A binder for this site on the plasmid stabilization system protein from Eubacterium faces a mixed surface. Aromatic and aliphatic side chains lie among acidic and basic ones, so it has to cover nonpolar groups without stranding charges away from water. All the structures and changes in binding described here came from computation, and none was measured.

Target sequence: MKSYEVIVTDAARKDIERIWRYITTELFEPDAAKTFKKRLMSEILKLGQMPARHSIYRKEPWAARGIRFFKTGHFLTFFIILESEQQVYVLRTVYEKRNLEDIWN

Starting minibinder, the first baseline: MSEEKKKEILKDIRKAMYEVDQAIQELKNGEISKDEAAIEIKAAVKKVLKKYGASDKQIKRVLKRLAKDFAKGDLNLKRMYKKIFEILQ

Predicted starting complex, target first:
């Protein structure tokens, strides 16, 4: 079974911090924020194994770029697999109900 | 408040209640955790309150009460709809 190095980009790290702040300070849910962060980091670490089990995001141009995603609650985490390098790059984490076009344009 | 504005507010409140109901169904189906449902329910209610000018203090009070009702299994969508509208008119 191949093992992949999981790399969290600065953009994804900043997204996660922004979401943590939102849940904590705007929704007043510090315990839920802890649960979210714990689950998200666990799912990110699991990308070291069989990352291709997660679907390609169906909308173009992201599908042609091989961008994959998984859900944690209603937050989407986007990543790509660099097979020749055995690396996974975590690109962004965003709220599912946000306009996703604004994230990459 | 104009009738057009009132209709817009009521439409957005109904949308928020639909989102709340969906989070509750997802929780019951085991699709999300209770903490994840709490995030979704509070986000839906905060969004409509913020859009129509509720103060930060009003929003905090509503979300606190909502959390208590949710924890007890006492969430009533009809009462929540009515309360939100009362705050926004």
């Amino acid at each position: 079974m191949k093992s992949y190095e999981v790399i969290v980009t600065d953009a994804a790290r900043k997204d996660i911090e922004r979401i943590w702040r939102y849940i904590t300070t705007e929704l007043f849910e510090p315990d839920a924020a802890k649960t979210f962060k714990k689950r998200l980091m666990s799912e990110i670490l699991k990308l070291g194994q069989m990352p291709a089990r997660h679907s390609i995001y169906r909308k173009e141009p992201w599908a042609a770029r091989g961008i994959r995603f998984f859900k944690t609650g209603h937050f989407l985490t986007f990543f790509i697999i660099l097979e020749s390098e055995q690396q996974v790059y975590v690109l962004r984490t965003v709220y599912e109900k946000r306009n996703l076009e604004d994230i990459w344009n | 408040m104009s009738e057009e504005k009132k209709k817009e507010i009521l439409k957005d409140i109904r949308k928020a209640m639909y989102e709340v109901d969906q989070a509750i169904q997802e929780l019951k189906n085991g699709e999300i955790s209770k903490d994840e449902a709490a995030i979704e329910i509070k986000a839906a209610v905060k969004k409509v309150l913020k859009k129509y000018g509720a103060s930060d203090k009003q929003i905090k009070r509503v979300l606190k009460r909502l959390a208590k009702d949710f924890a007890k299994g006492d969430l009533n969508l009809k009462r929540m709809y009515k309360k939100i509208f009362e705050i926004l008119q």

## Trial 1: Glu19Arg

Mutating binder glutamate 19 to arginine, in helix 1, was predicted to impair binding severely. The glutamate had only grazed target Lys97, and the variant could not be placed on the target with confidence. Repulsion between arginine and that lysine was a possible cause, though no reliable structure supported it. The baseline kept Glu19.

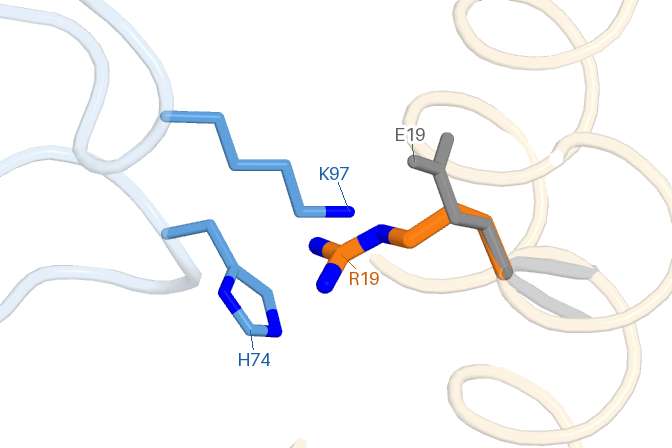
Glutamate 19 to arginine, overlaid on the earlier design's pose near target His74 and Lys97, with the old side chain gray, the new one orange and target residues blue. These views use one predicted model apiece and draw its polar contacts as dashes; the text follows the consensus of the predictions, so the two can differ.

## Trial 2: Asp35Ser

Changing aspartate 35 to serine, in the binder's helix 2, was predicted to improve binding. The aspartate had rested against target Ala32 and Thr35, hydrogen bonding to the threonine. Serine kept only the Ala32 contact, while binder Ile39 gained one with target Phe75. A small, neutral residue may have been easier to bury against this target helix than a carboxylate. Ser35 entered the baseline.

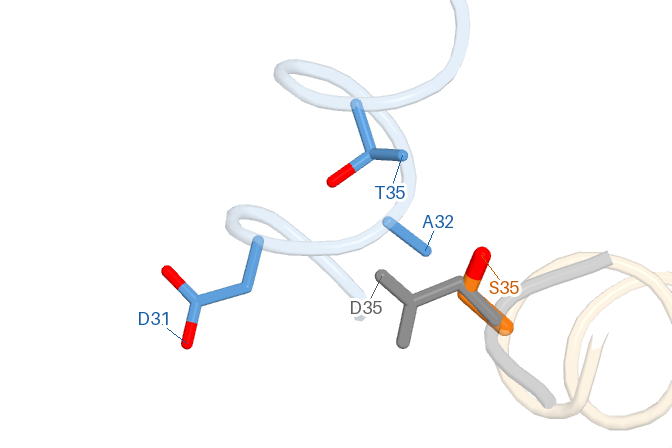
Aspartate 35 to serine, with target Asp31, Ala32 and Thr35.

## Trial 3: Ala43Asp

Alanine 43 to aspartate, also in helix 2, was predicted to be tolerated, with no clear gain. Alanine had scarcely reached target Tyr22, Leu27 and Tyr95, whereas aspartate hydrogen bonded to both tyrosines and lay against Tyr95. The cost of stripping water from its charge may have cancelled the benefit of those bonds. The baseline was unchanged.

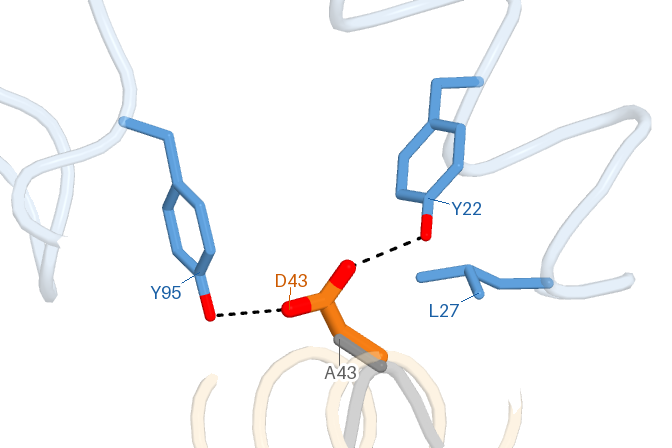
Alanine 43 to aspartate, with target Tyr22, Leu27 and Tyr95.

## Trial 4: Ala43Ile

With alanine 43 mutated to isoleucine, the binder was predicted to bind more tightly. The larger side chain turned glancing contacts with target Leu27 and Tyr95 into close packing, although binder Ile39 lost touch with target Phe75. Isoleucine probably filled spare room without the desolvation cost of a charge. It was carried forward alongside Ser35.

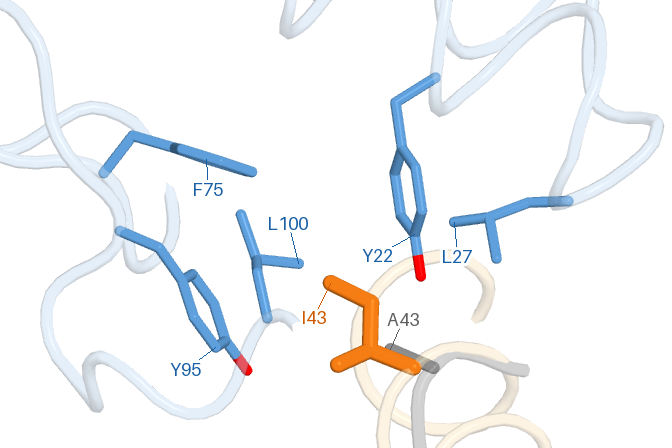
Alanine 43 to isoleucine, with target Tyr22, Leu27, Phe75, Tyr95 and Leu100.

## Trial 5: Lys11Arg

Lysine 11 to arginine, in helix 1, scored level with the baseline. Neither side chain made lasting contact with the target, and the charge was conserved, so little had changed at the interface. Lys11 stayed.

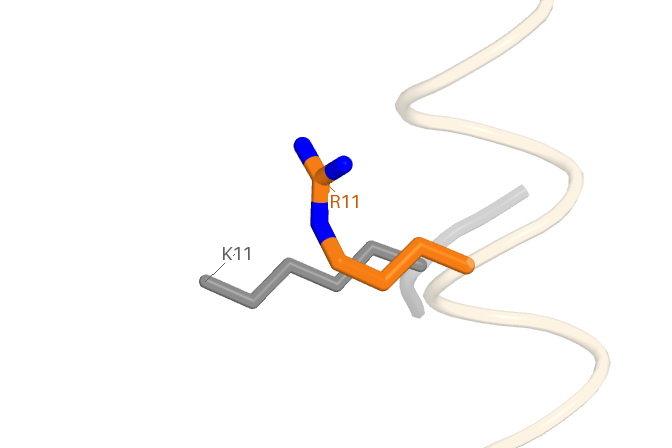
Lysine 11 to arginine, with no target residue near enough to be drawn.

## Trial 6: Glu40Asn

Replacing glutamate 40 with asparagine, in helix 2, was predicted to be highly damaging. Glutamate had lain against target His74 and Tyr95, hydrogen bonded to the tyrosine and formed a salt bridge with Lys97. The shorter, neutral asparagine reached only His74, to which it added a hydrogen bond, and binder Glu19 took up a salt bridge with Lys97. This rearrangement alone did not establish why the penalty was so large. The mutation was dropped.

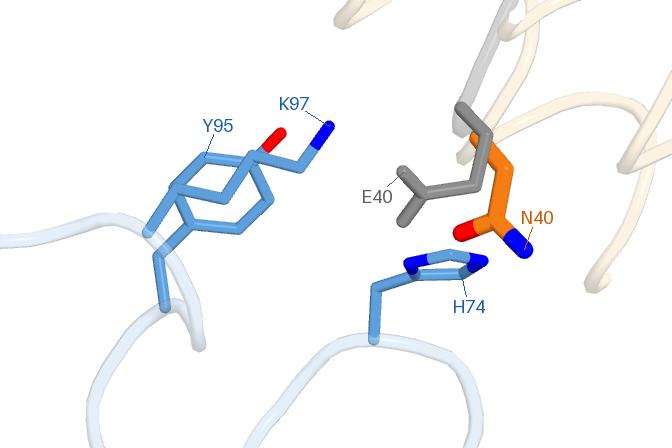
Glutamate 40 to asparagine, with target His74, Tyr95 and Lys97.

## Trial 7: Ala38Leu

Alanine 38 to leucine, in helix 2, was predicted to be advantageous. Alanine had only brushed Glu29 in a target loop, while leucine settled against it. Even a charged residue has a nonpolar stem, and covering some of that surface may have supplied the gain. Leu38 joined Ser35 and Ile43 in the baseline.

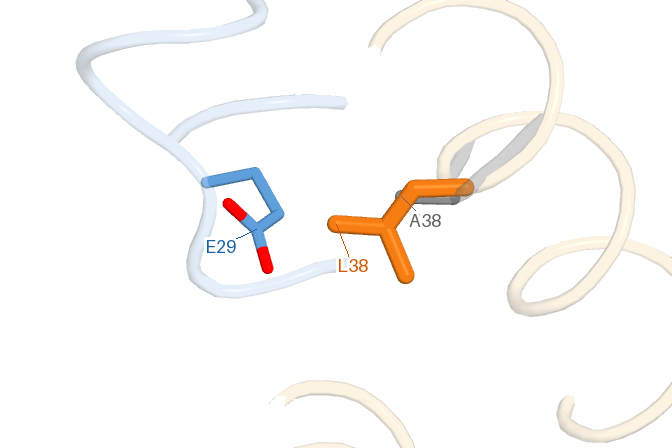
Alanine 38 to leucine, with target Glu29.

## Trial 8: Glu40Met

The mutation of glutamate 40 to methionine scored below the baseline. Methionine still touched target His74 but gave up the interactions with Tyr95 and Lys97. A long nonpolar chain may have been a poor match for the polar groups around it. Glu40 was retained.

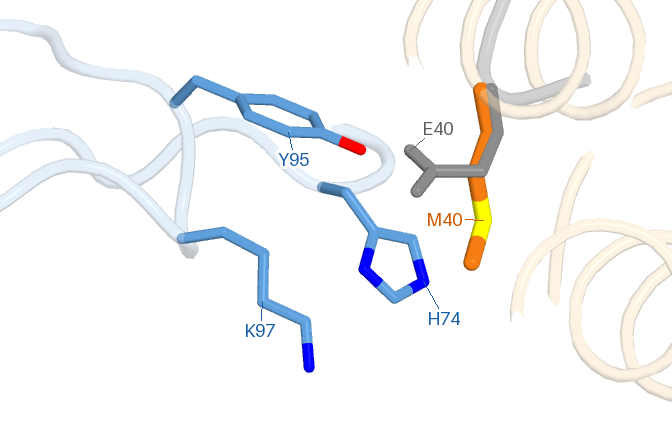
Glutamate 40 to methionine, with target His74, Tyr95 and Lys97.

## Trial 9: Lys60Arg

Exchanging lysine 60 for arginine, in helix 3, left predicted binding essentially unchanged. Both long, basic side chains leaned on Phe28 in a target loop, and the guanidinium group found no new partner. The baseline kept lysine.

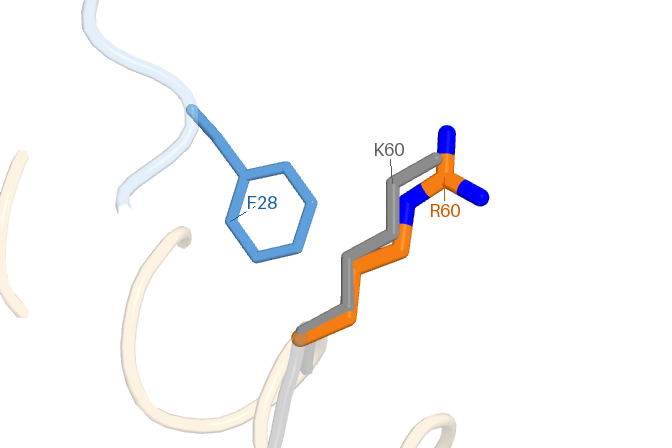
Lysine 60 to arginine, with target Phe28.

## Trial 10: Glu40Ala

Glutamate 40 to alanine was predicted to be tolerated, scoring about the same as the baseline. Alanine touched only target His74, giving up both the Tyr95 hydrogen bond and the Lys97 salt bridge. Their loss therefore could not by itself explain the asparagine and methionine results. Those side chains more likely brought costs of their own, which a small residue that favors helices avoided. Glu40 remained.

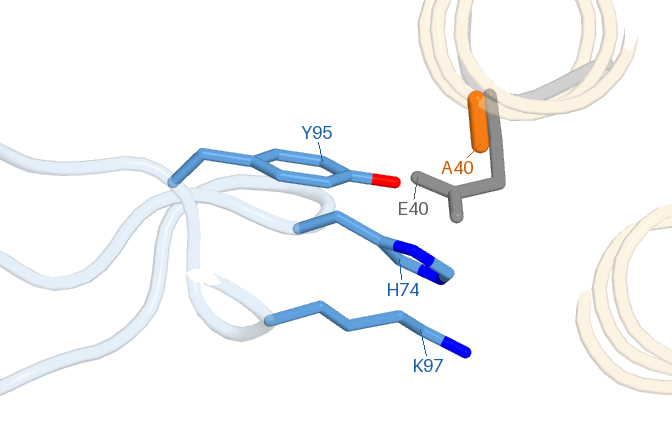
Glutamate 40 to alanine, with target His74, Tyr95 and Lys97.

## Trial 11: Ile43Ala

Reverting isoleucine 43 to alanine was predicted to impair binding. In this baseline, isoleucine nestled among target Tyr22, Leu27 and Tyr95, whereas alanine made only faint contact with Tyr22 and Leu27. The reversal supported the view that nonpolar bulk mattered here, even with Leu38 present. Ile43 was kept.

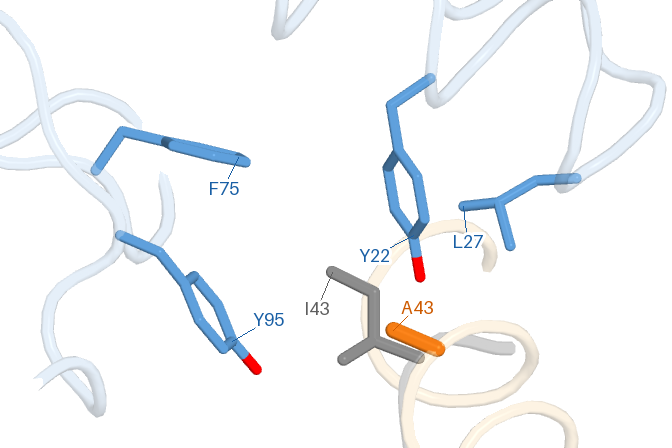
Isoleucine 43 to alanine, with target Tyr22, Leu27, Phe75 and Tyr95.

## Trial 12: Lys60Leu

Lysine 60 to leucine made no clear difference to predicted binding. Leucine met target Phe28 as lysine had, while binder Lys64 lost its contact with that ring. The lysine's hydrocarbon stem had apparently served about as well as a fully nonpolar side chain. The mutation was not adopted.

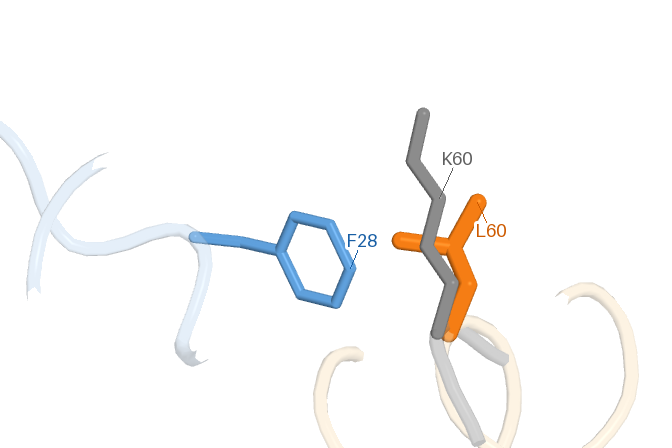
Lysine 60 to leucine, with target Phe28.

## Trial 13: Lys46Arg

Mutating lysine 46 to arginine, in helix 2, scored on a par with the baseline. Arginine preserved the salt bridge to target Glu26 and added packing against both Glu26 and Tyr22. Either basic residue seemed to suit this acidic partner, and the extra contact brought no evident reward. Lys46 stayed in place.

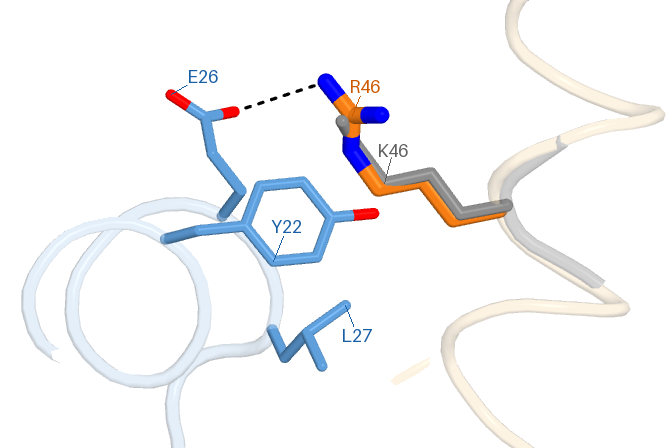
Lysine 46 to arginine, with target Tyr22, Glu26 and Leu27.

## Trial 14: Glu36Asp

Shortening glutamate 36 to aspartate, in helix 2, was predicted to be neutral. Both acids formed a salt bridge with target Arg39 and sat against Gly73. The flexible arginine could presumably accommodate either length. The baseline kept glutamate.

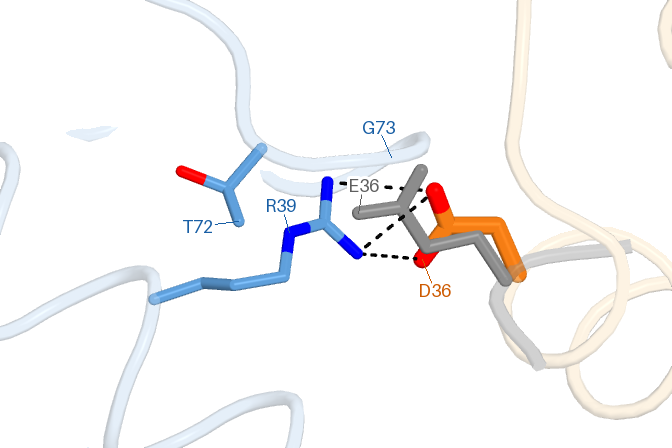
Glutamate 36 to aspartate, with target Arg39, Thr72 and Gly73.

## Trial 15: Lys42Arg

With lysine 42 changed to arginine, in helix 2, the design was predicted to bind much more weakly. Like lysine, arginine hydrogen bonded to the backbone of target Leu27, lay against Leu27 and Glu29, and formed a salt bridge with Glu29. Elsewhere, binder Lys46 gained packing with target Glu26 and Leu27, and binder Lys64 left target Phe28. These contacts did not explain so large a drop, though the broader guanidinium group may have fitted poorly. Lys42 was retained.

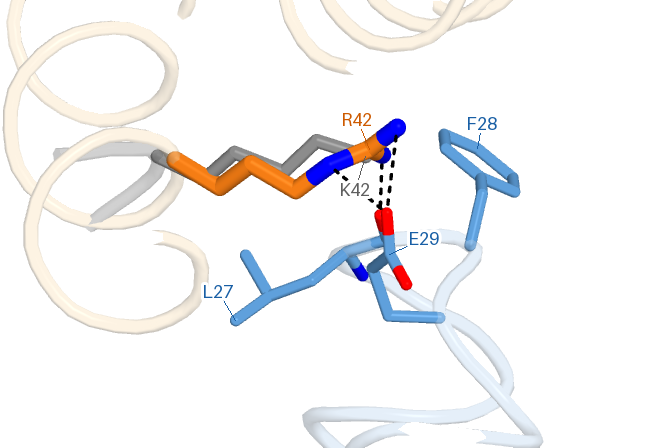
Lysine 42 to arginine, with target Leu27, Phe28 and Glu29.

## Trial 16: Glu40Pro

Glutamate 40 to proline was predicted to be damaging. Of the glutamate's partners, proline kept only target His74. Other binder residues shifted: Glu19 met target Lys97, Ile39 met Phe75, and Glu36 traded packing against Gly73 for packing against Arg39. Because alanine had tolerated the same losses at position 40, the likelier cause was strain in helix 2, where proline could not donate a backbone hydrogen bond. The mutation was discarded.

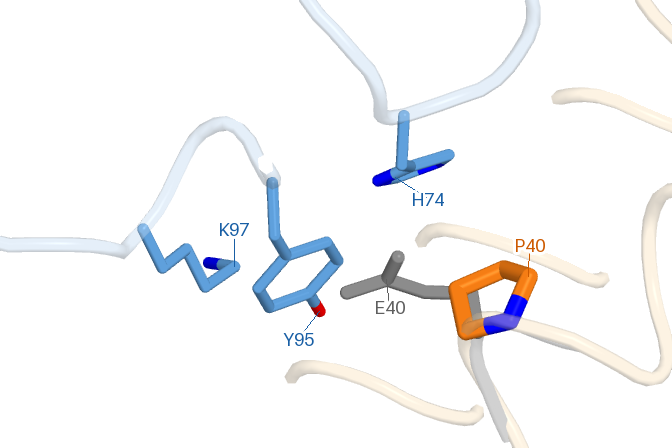
Glutamate 40 to proline, with target His74, Tyr95 and Lys97.

## Trial 17: Lys60Glu

Reversing a charge, lysine 60 to glutamate, was predicted to be tolerated without improving binding. Glutamate rested on target Phe28 just as lysine, arginine and leucine had, suggesting that this contact was indifferent to charge. The baseline stood.

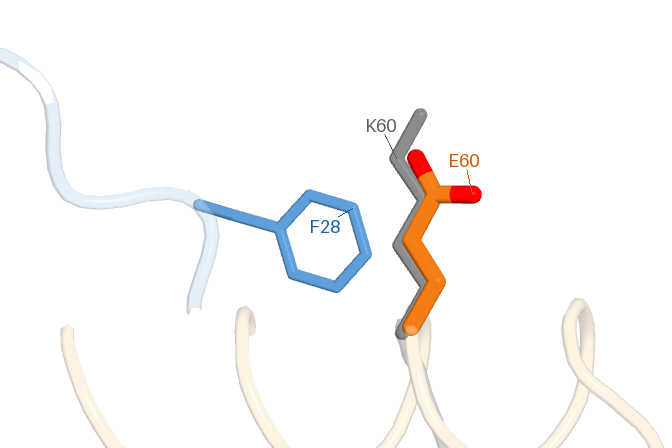
Lysine 60 to glutamate, with target Phe28.

## What the predictions favored

The best design combined aspartate 35 to serine, alanine 38 to leucine and alanine 43 to isoleucine. It scored far above the starting binder, and its interface was predicted with confidence.

Final sequence: MSEEKKKEILKDIRKAMYEVDQAIQELKNGEISKSEALIEIKIAVKKVLKKYGASDKQIKRVLKRLAKDFAKGDLNLKRMYKKIFEILQ

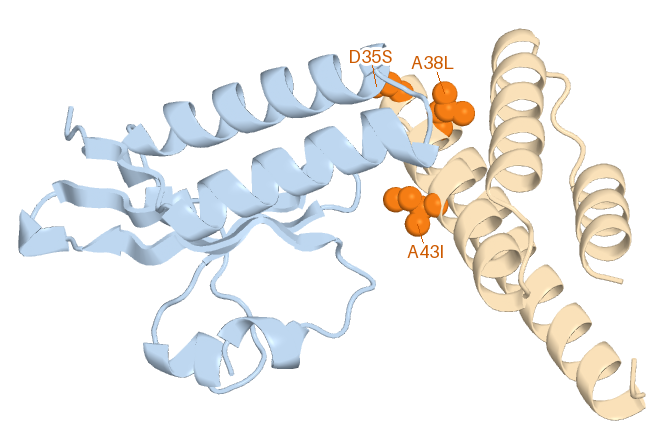
The final complex, with the target pale blue, the binder pale orange and the side chains that differ from the start as orange spheres.

The binder's helix 2 carried most of the modelled interface. The predictions favored nonpolar bulk at position 43, among target Tyr22, Leu27 and Tyr95, and at position 38, against target Glu29. At position 35 they preferred a small, neutral serine beside target Ala32. Binder Ile39, against target Ile23 and Ala32, and binder Glu26, hydrogen bonded to target His74, also belonged to the interface but were never varied.

Around this core, the predictions favored lysine specifically at position 42, and accepted either acid at 36, facing target Arg39, and either lysine or arginine at 46, facing target Glu26. Position 40 accepted glutamate or alanine. In helix 3, binder residues 60, 63 and 64 covered target Phe28, and position 60 tolerated basic, acidic and nonpolar side chains alike. The predictions argued against arginine at 19 or 42, against asparagine, methionine or proline at 40, and against shrinking residue 43 back to alanine.